# Substitutions in an antibody Fv against UPF0235 protein BJI67_14490

The target is UPF0235 protein BJI67_14490 from Acidihalobacter: MDDATPDSSPCRRRGNDLLLAVRVQPRASRAKLGEVTNGRLRIYLSAPPTDGQANAQLIELVAKAFGTAKTRVQLLRGGQSRDKDLLIGAPTRLPSSLSDTAE

The starting Fv, numbered sequentially along each chain, is: VH: QVQLVESGGGVVQPGRSLRLSCAASGFTVSSYNMHWVRQTPDRGLEWVAIIFYRGDVTFYADSVKGRFTISRDNYKNTLYLQMNSLRAEDTAVYFCARGLTPNSIYDYIAYWGQGTLVTVSS VL: DIQMTQSPSTLSASVGDRVTITCRASQSVGRFLAWYQQKPGKAPKLLIYKASKLQTGVPSRFSGSGSGTEFTLTISGLQPDDFVTYYCLQDYDDDTFGQGTKVEIK

Co-folded model of the target and the binder:
């Protein structure tokens, strides 16, 4: 175990569920998961940040990446902030950029 | 100055309900994760429930799930614990507590009230 | 749940002593660990978070170390007010506390 991993981890567990801190970069060329920076997973979205389009894309991308249904991904804090916190219900996998913490 | 003041404790019979309140001052209750933690002399400290900042996402210890509900009133700056179907093993001092970091799912239980005693006995 | 086991349960020491309390997690919690002090009849007070970070207002004689499953709280130069009970807490998953360590005057 090392010093940087748990302090900078964007996620923590709640039983079978996962809490995930992200920072959204809208209007990117394509949607993808990025790197962990300052305790948040950067997520690039291609959708504009209007009409909840970016949030919908975020939920879909996270559901796919963590292996769960879109209806099990909940935005804990909505609105226009680029810093988002998500509850991920019953994920079946963890993206490789996140799998360096206690297991 | 951060202050948390619990109230609503007392003696109740098994199967009854009780609602605890926690008046918060010196911070905005919606900006922090808020907790209930209980303590008995023989079982020590037991985390009971959390409500995450700015929403209604909640989690509970298995021992209270389905019986207890954590909630908050952002207008009154107050945290609540509704305790239903109380059992003798729920007898404890109940603490209201605030997380360390505002607006973050990364948190440590940082600031505690003085506690309120709940006694469940016939 | 992640179980936290403290040792020793009781520790006898004198003013000025250096003491170490250990906390073991049943699975890795990374550095998501905190230490609390509790005086009789009072609420716990946060001493250390992130395994080794000193909370504001806590004297520097308190220090924490460790990661993963093994953690220590060290008190260098015990003061009269330090003869109280200490708890660890993991915050990686649903919070769980250690059973406590009472530090008693010898």
């Amino acid at each position: 175990m090392d010093d940087a991993t748990p302090d900078s981890s964007p996620c923590r567990r709640r039983g079978n569920d996962l809490l995930l801190a992200v920072r959204v970069q809208p209007r990117a060329s394509r949607a993808k998961l990025g790197e962990v920076t300052n305790g948040r997973l950067r997520i690039y979205l291609s959708a504009p940040p209007t009409d909840g389009q970016a949030n919908a894309q975020l939920i879909e991308l996270v559901a796919k990446a963590f292996g769960t249904a879109k209806t099990r991904v909940q935005l804990l804090r909505g609105g226009q902030s680029r810093d988002k916190d998500l509850l991920i219900g019953a994920p079946t996998r963890l993206p490789s950029s996140l799998s360096d913490t206690a297991e | 100055q951060v202050q948390l003041v619990e109230s609503g404790g007392g003696v109740v019979q098994p199967g009854r309900s009780l609602r605890l309140s926690c008046a918060a001052s010196g911070f905005t209750v919606s900006s922090y994760n808020m907790h209930w933690v209980r303590q008995t002399p023989d079982r020590g400290l037991e985390w009971v429930a959390i409500i995450f900042y700015r929403g209604d996402v909640t989690f509970y210890a298995d021992s209270v799930k389905g019986r207890f509900t954590i909630s908050r009133d952002n207008y009154k700056n107050t945290l609540y614990l509704q305790m239903n179907s109380l059992r003798a093993e729920d007898t404890a001092v109940y603490f209201c507590a605030r997380g360390l970091t505002p607006n973050s799912i990364y948190d440590y239980i940082a600031y505690w009230g003085q506690g309120t005693l709940v006694t469940v006995s016939s | 749940d992640i179980q936290m086991t403290q040792s020793p349960s009781t520790l006898s020491a004198s003013v000025g002593d250096r003491v170490t309390i250990t906390c073991r997690a049943s699975q890795s919690v990374g550095r998501f660990l905190a230490w609390y002090q509790q005086k009789p009849g009072k609420a716990p007070k946060l001493l250390i978070y992130k395994a080794s970070k000193l909370q504001t207002g806590v004297p520097s004689r308190f220090s924490g170390s460790g990661s993963g499953t093994e953690f220590t709280l060290t008190i260098s130069g015990l003061q009269p007010d330090d003869f109280v009970t200490y708890y660890c807490l993991q915050d990686y998953d649903d919070d769980t506390f250690g059973q406590g360590t009472k530090v008693e005057i010898k």

All structures and binding effects described here are computed predictions, and none has been measured.

## The light-chain loops and CDR-H3

The first candidate, light F32L in CDR-L1, leaves predicted binding about the same. Light Phe32 rests against target Ser9, whereas leucine finds no lasting partner. Elsewhere, heavy Tyr106 loses contacts with target Ser9 and Gly39, while light Asp95 gains a salt bridge to target Arg12, which may compensate. The starting design remains the running best.

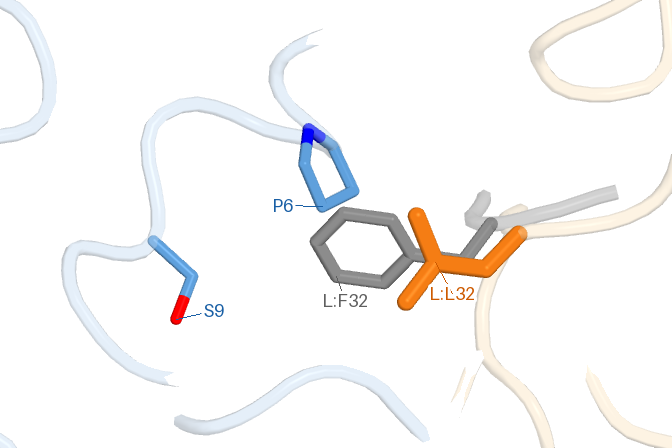
Light F32L near target Pro6 and Ser9, with the old side chain gray, the new one orange and target residues blue. Each close-up shows one of several predicted models, with close polar atoms joined by dashes; some don't hold up in repeat predictions, and the text doesn't count them.

Light Y92H with light D93W, both in CDR-L3, gives a far poorer predicted binder and is dropped. Originally, light Tyr92 pairs its backbone with that of target Arg13, and light Asp93 hydrogen-bonds to target Arg14 and Gly15. The variant cannot be placed reliably, so its contacts are unknown and neither substitution can be singled out.

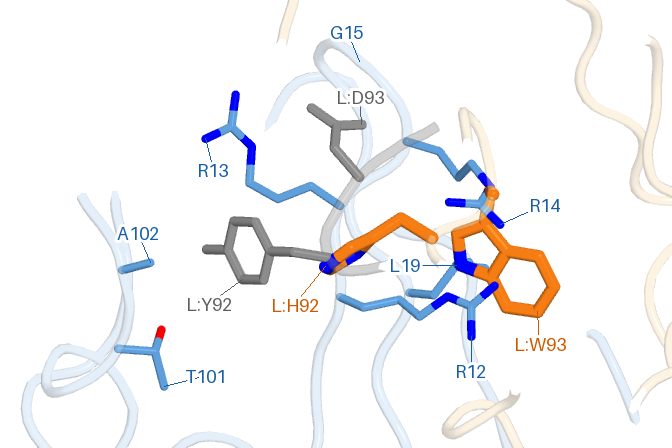
Light Y92H and D93W, overlaid on the earlier design's pose, near target Arg12, Arg13, Arg14 and Gly15.

For heavy I105V with light F32Q, the predicted effect is negative. Heavy Ile105 in CDR-H3 lies across target strand residues Leu19, Leu20, Ala21 and Asp85. The shorter valine might cover this largely nonpolar patch less well, but the ring against target Ser9 disappears too, and there is no dependable model of the complex to consult. Neither substitution is kept.

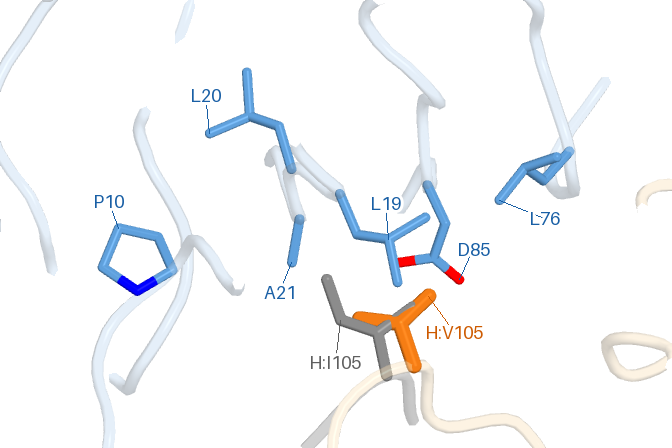
Heavy I105V beside target Leu19, Leu20, Ala21 and Asp85.

Heavy Y106F with light Y92Q makes a better predicted binder and becomes the running best. Heavy Tyr106 hydrogen-bonds to the backbone of target Ser9 and Gly39; phenylalanine, lacking the hydroxyl, instead nestles among target Pro10, Cys11, Arg12, Leu19 and Ala21. Light Gln92 gives up tyrosine's packing but preserves the backbone pairing with target Arg13. Better burial of the heavy-chain ring is a plausible cause, though the substitutions are not tested separately.

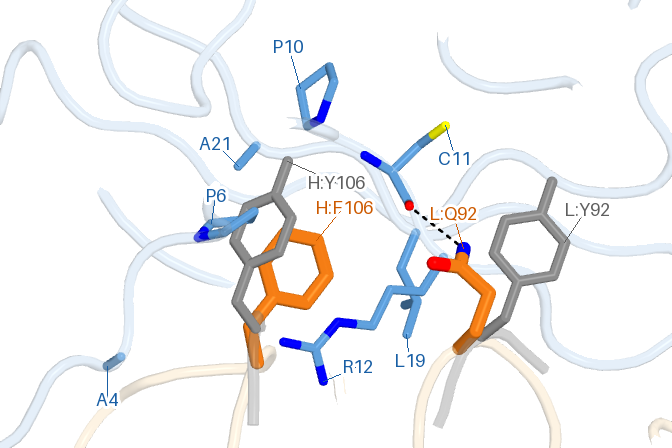
Heavy Y106F and light Y92Q with target Pro10, Cys11, Arg12, Leu19 and Ala21.

## CDR-H2 and the loops around the target's arginines

With heavy V57K in CDR-H2, the Fv is a poorer predicted binder, so valine stays. Heavy Val57 touches target Leu76 and Leu87, while lysine retains only Leu87. A long, charged side chain probably suits these leucines less than a compact hydrophobic one, although light-chain polar contacts also rearrange.

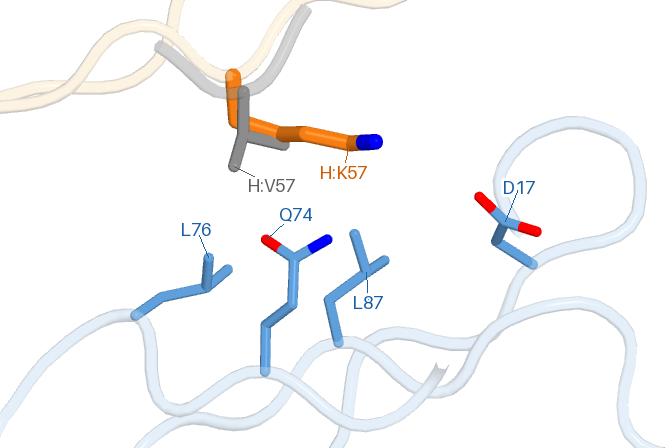
Heavy V57K near target Asp17, Gln74, Leu76 and Leu87.

Heavy F52Y with light D93Q is neutral in the prediction and is not adopted. Heavy Tyr52 keeps the ring against target Leu19 and adds a hydrogen bond to target Arg14. Light Gln93 still leans on target Arg13, but lacks aspartate's salt bridge to it and the hydrogen bonds to target Arg14 and Gly15. Neighbouring light Asp95 and Asp94 pick up those partners, so gains and losses may cancel.

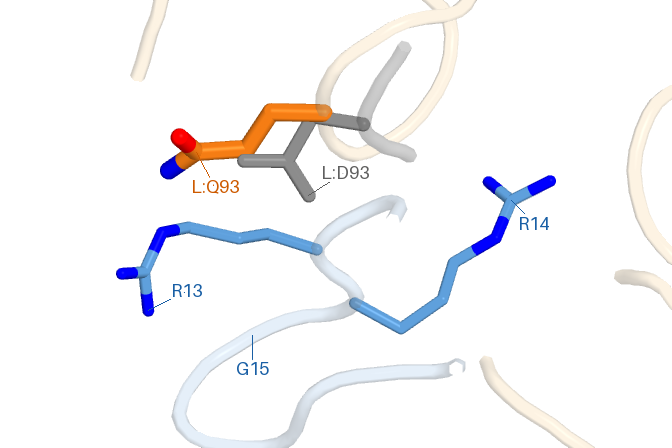
Light D93Q alongside target Arg13, Arg14 and Gly15.

Light F32N and light D95F together have a positive predicted effect, and both are carried forward. In this background light Phe32 lies against target Arg12; asparagine keeps that contact and adds a hydrogen bond. Light Asp95 only grazes target Arg14, whereas phenylalanine packs against it. An amide can accept a hydrogen bond from arginine, and an aromatic face sits well against its side chain, so either change could help. The pair prevails despite losses that include the hydrogen bond from heavy Tyr53 to target Asp85.

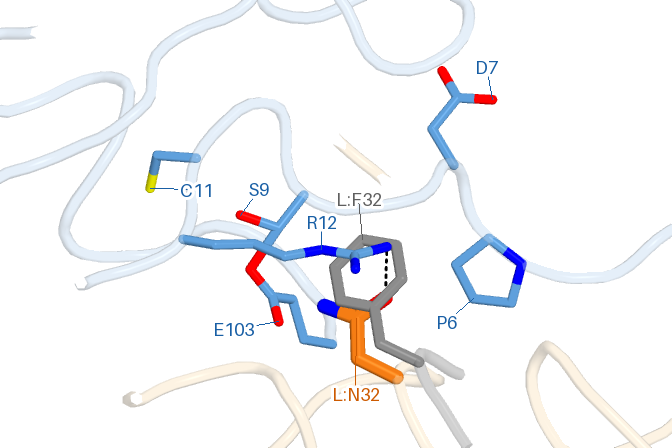
Light F32N near target Asp7, Ser9, Cys11 and Arg12.

Light D94Y in CDR-L3 makes no appreciable difference to predicted binding, and aspartate is retained. Both residues pair with the backbone of target Arg13 and lie against target Arg14, though tyrosine drops the hydrogen bond to target Gly15. Much of this position's contribution may come from its main chain.

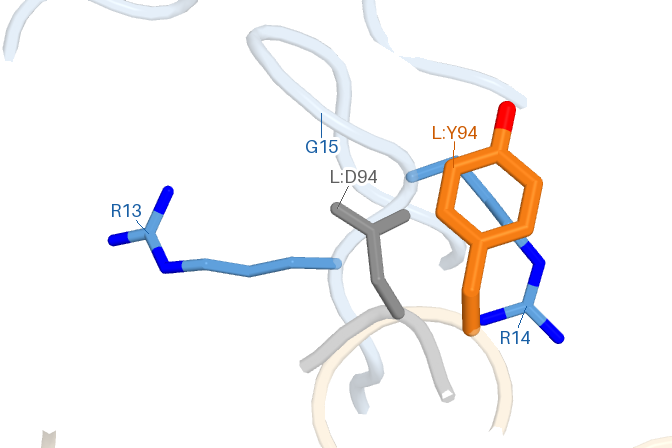
Light D94Y beside target Arg13, Arg14 and Gly15.

Heavy Y53W yields a better predicted binder, the new running best. Heavy Tyr53 rests on target Arg77, but the larger indole lies on target Leu76. Adjacent heavy Arg54 now also packs against that leucine and hydrogen-bonds to its backbone. This substitution stands alone and so earns the credit, probably by seating CDR-H2 more snugly on a hydrophobic part of the strand.

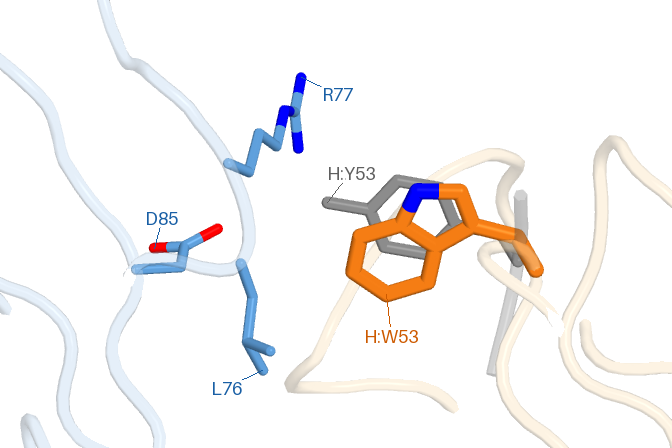
Heavy Y53W with target Leu76, Arg77 and Asp85.

## The heavy-chain loops and the light framework

Combining heavy N103Y and heavy F106D in CDR-H3 leaves the prediction essentially level, and the running best stands. Heavy Tyr103 keeps the backbone hydrogen bond to target Arg77 and adds packing there. Heavy Asp106 exchanges the ring's broad contacts for a salt bridge to target Arg12, while heavy Ile105 gains contact with target Leu20 and Ala21. Charge pairing and the added packing may make up for the missing ring.

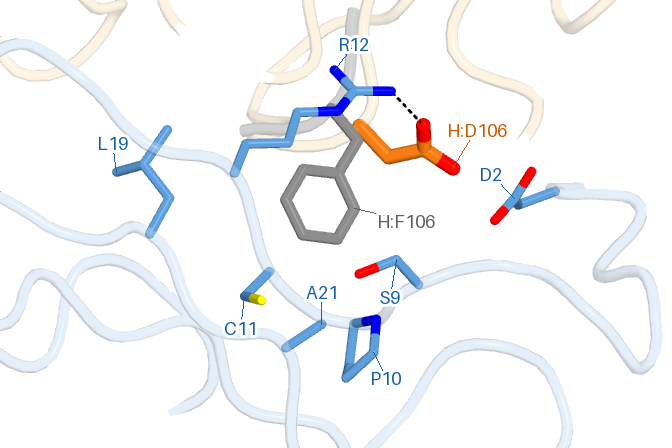
Heavy F106D among target Pro10, Cys11, Arg12, Leu19 and Ala21.

Heavy R54T with light D93N is neither a better nor a poorer predicted binder, and is set aside. Threonine loses arginine's hydrogen bond to target Leu76 and scarcely reaches that residue, but heavy Asp56 gains a hydrogen bond to target Gln74, perhaps offsetting the loss. Light Asn93 lies against target Arg13 just as aspartate does.

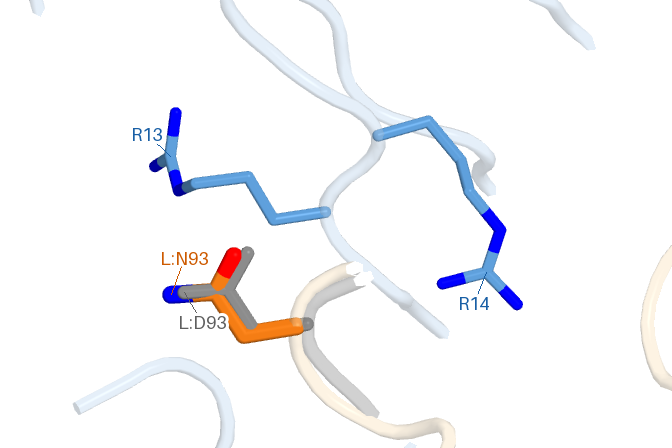
Light D93N next to target Arg13 and Arg14.

The predicted effect of light Y49K with light F95M is negligible, so neither is kept. Light Tyr49, a framework residue, touches target Met1, while lysine holds no persistent contact. Light Met95 only brushes target Arg14, although the backbone of light Asp94 gains a hydrogen bond to it. Neither ring appears indispensable, which cautions against crediting light Phe95 alone for the earlier gain.

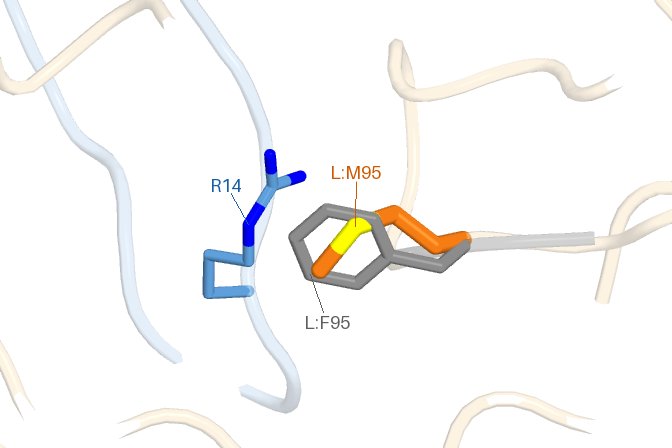
Light F95M beside target Arg14.

## CDR-H3 and the light chain along target Arg12 to Gly15

Heavy N103S with light D93N brings no real change in predicted binding, leaving the running best in place. Heavy Ser103 maintains the hydrogen bond to target Arg77, as expected of a bond made through the backbone. Light Asn93 keeps its packing on target Arg13 and adds a hydrogen bond, without evident benefit.

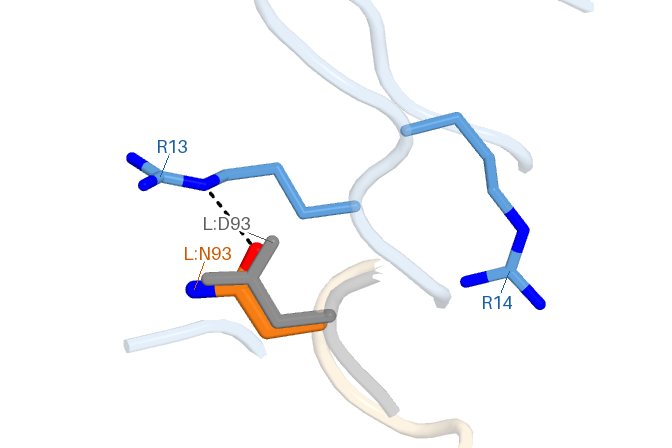
Light D93N with target Arg13 and Arg14.

Heavy Y108W with light D94Y produces a poorer predicted binder and is discarded. Heavy Tyr108 in CDR-H3 hardly reaches target Arg12, and tryptophan has no stable target contact. Light Tyr94 replaces the hydrogen bond to target Gly15 with packing, and light Asp91 loses its backbone hydrogen bond to target Arg14. Light D94Y alone is neutral, which casts suspicion on the tryptophan or the combination, but that comparison predates heavy Y53W.

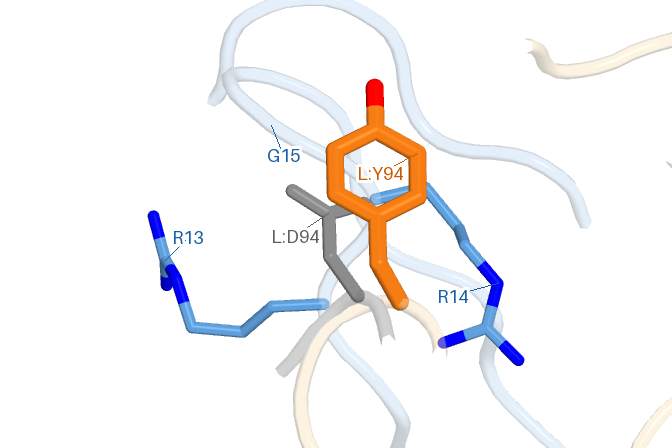
Light D94Y near target Arg13, Arg14 and Gly15.

When light N32D accompanies light D94Y, the predicted effect is negative, and the pair is not taken up. Light Asp32 turns the hydrogen bond with target Arg12 into a salt bridge, and light Tyr94 preserves the bonds to target Arg13 and Gly15. These local contacts do not explain the decline. Farther away, heavy Phe59 loses its packing on target Asp17 and Leu87, which may contribute, though each loss also occurs separately in a neutral candidate.

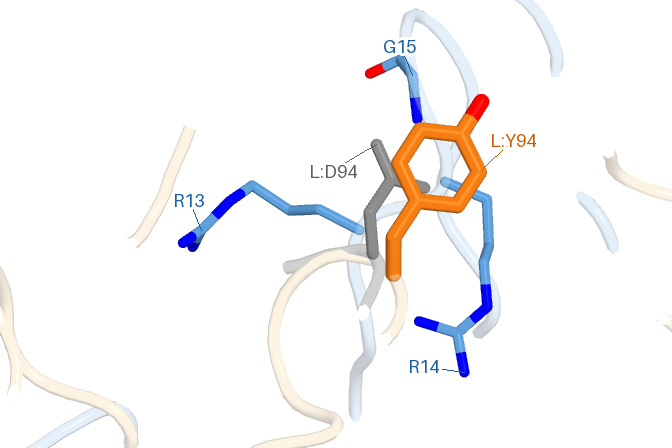
Light D94Y shown with target Arg13, Arg14 and Gly15.

## The interface as a whole

The overall best design carries heavy Y53W and Y106F with light F32N, Y92Q and D95F. It is a far better predicted binder than the starting Fv, and its interface is modelled with confidence.

Its sequence is: VH: QVQLVESGGGVVQPGRSLRLSCAASGFTVSSYNMHWVRQTPDRGLEWVAIIFWRGDVTFYADSVKGRFTISRDNYKNTLYLQMNSLRAEDTAVYFCARGLTPNSIFDYIAYWGQGTLVTVSS VL: DIQMTQSPSTLSASVGDRVTITCRASQSVGRNLAWYQQKPGKAPKLLIYKASKLQTGVPSRFSGSGSGTEFTLTISGLQPDDFVTYYCLQDQDDFTFGQGTKVEIK

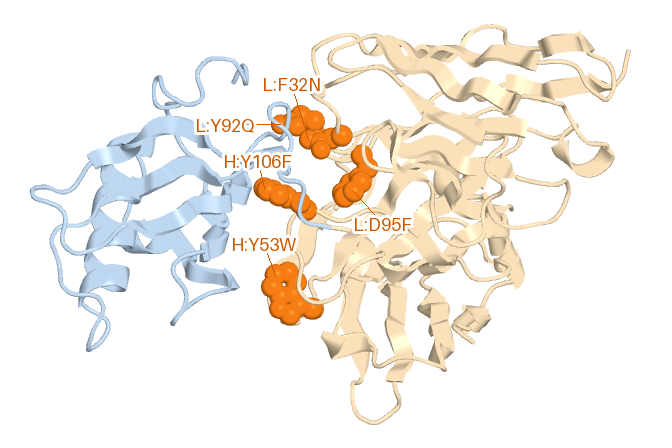
The whole final complex, with the target pale blue, the binder pale orange and side chains that differ from the start as orange spheres.

On the target's strands, the predictions favor hydrophobic cover for Leu19, Ala21, Leu76 and Leu87. Heavy Phe52, Trp53, Val57, Phe59, Ile105 and Phe106 supply it. The clearest evidence supports tryptophan over tyrosine at heavy 53 and compact valine over lysine at heavy 57. Phenylalanine suits heavy 106, although an aspartate paired with target Arg12 does about as well alongside heavy Tyr103.

Along target Arg12 to Gly15, the predictions favor a mostly polar light-chain surface that preserves backbone pairing. Light Asn32 and Asp91 engage target Arg12, light Gln92 and Asp94 pair with the backbone of target Arg13, and light Phe95 offers target Arg14 an apparently replaceable ring. Light 93 tolerates aspartate or an amide, and heavy 103, which bonds through its backbone, accepts varied side chains.

The changes to avoid are lysine at heavy 57, histidine and tryptophan together at light 92 and 93, and valine at heavy 105 with glutamine at light 32. Tyrosine at light 94 offers nothing alone and fares worse in both pairings tried. Although the target site is rich in arginine, extra salt bridges do not reliably improve predicted binding, so they are a weak reason to disturb the leucine cover or the backbone hydrogen bonds.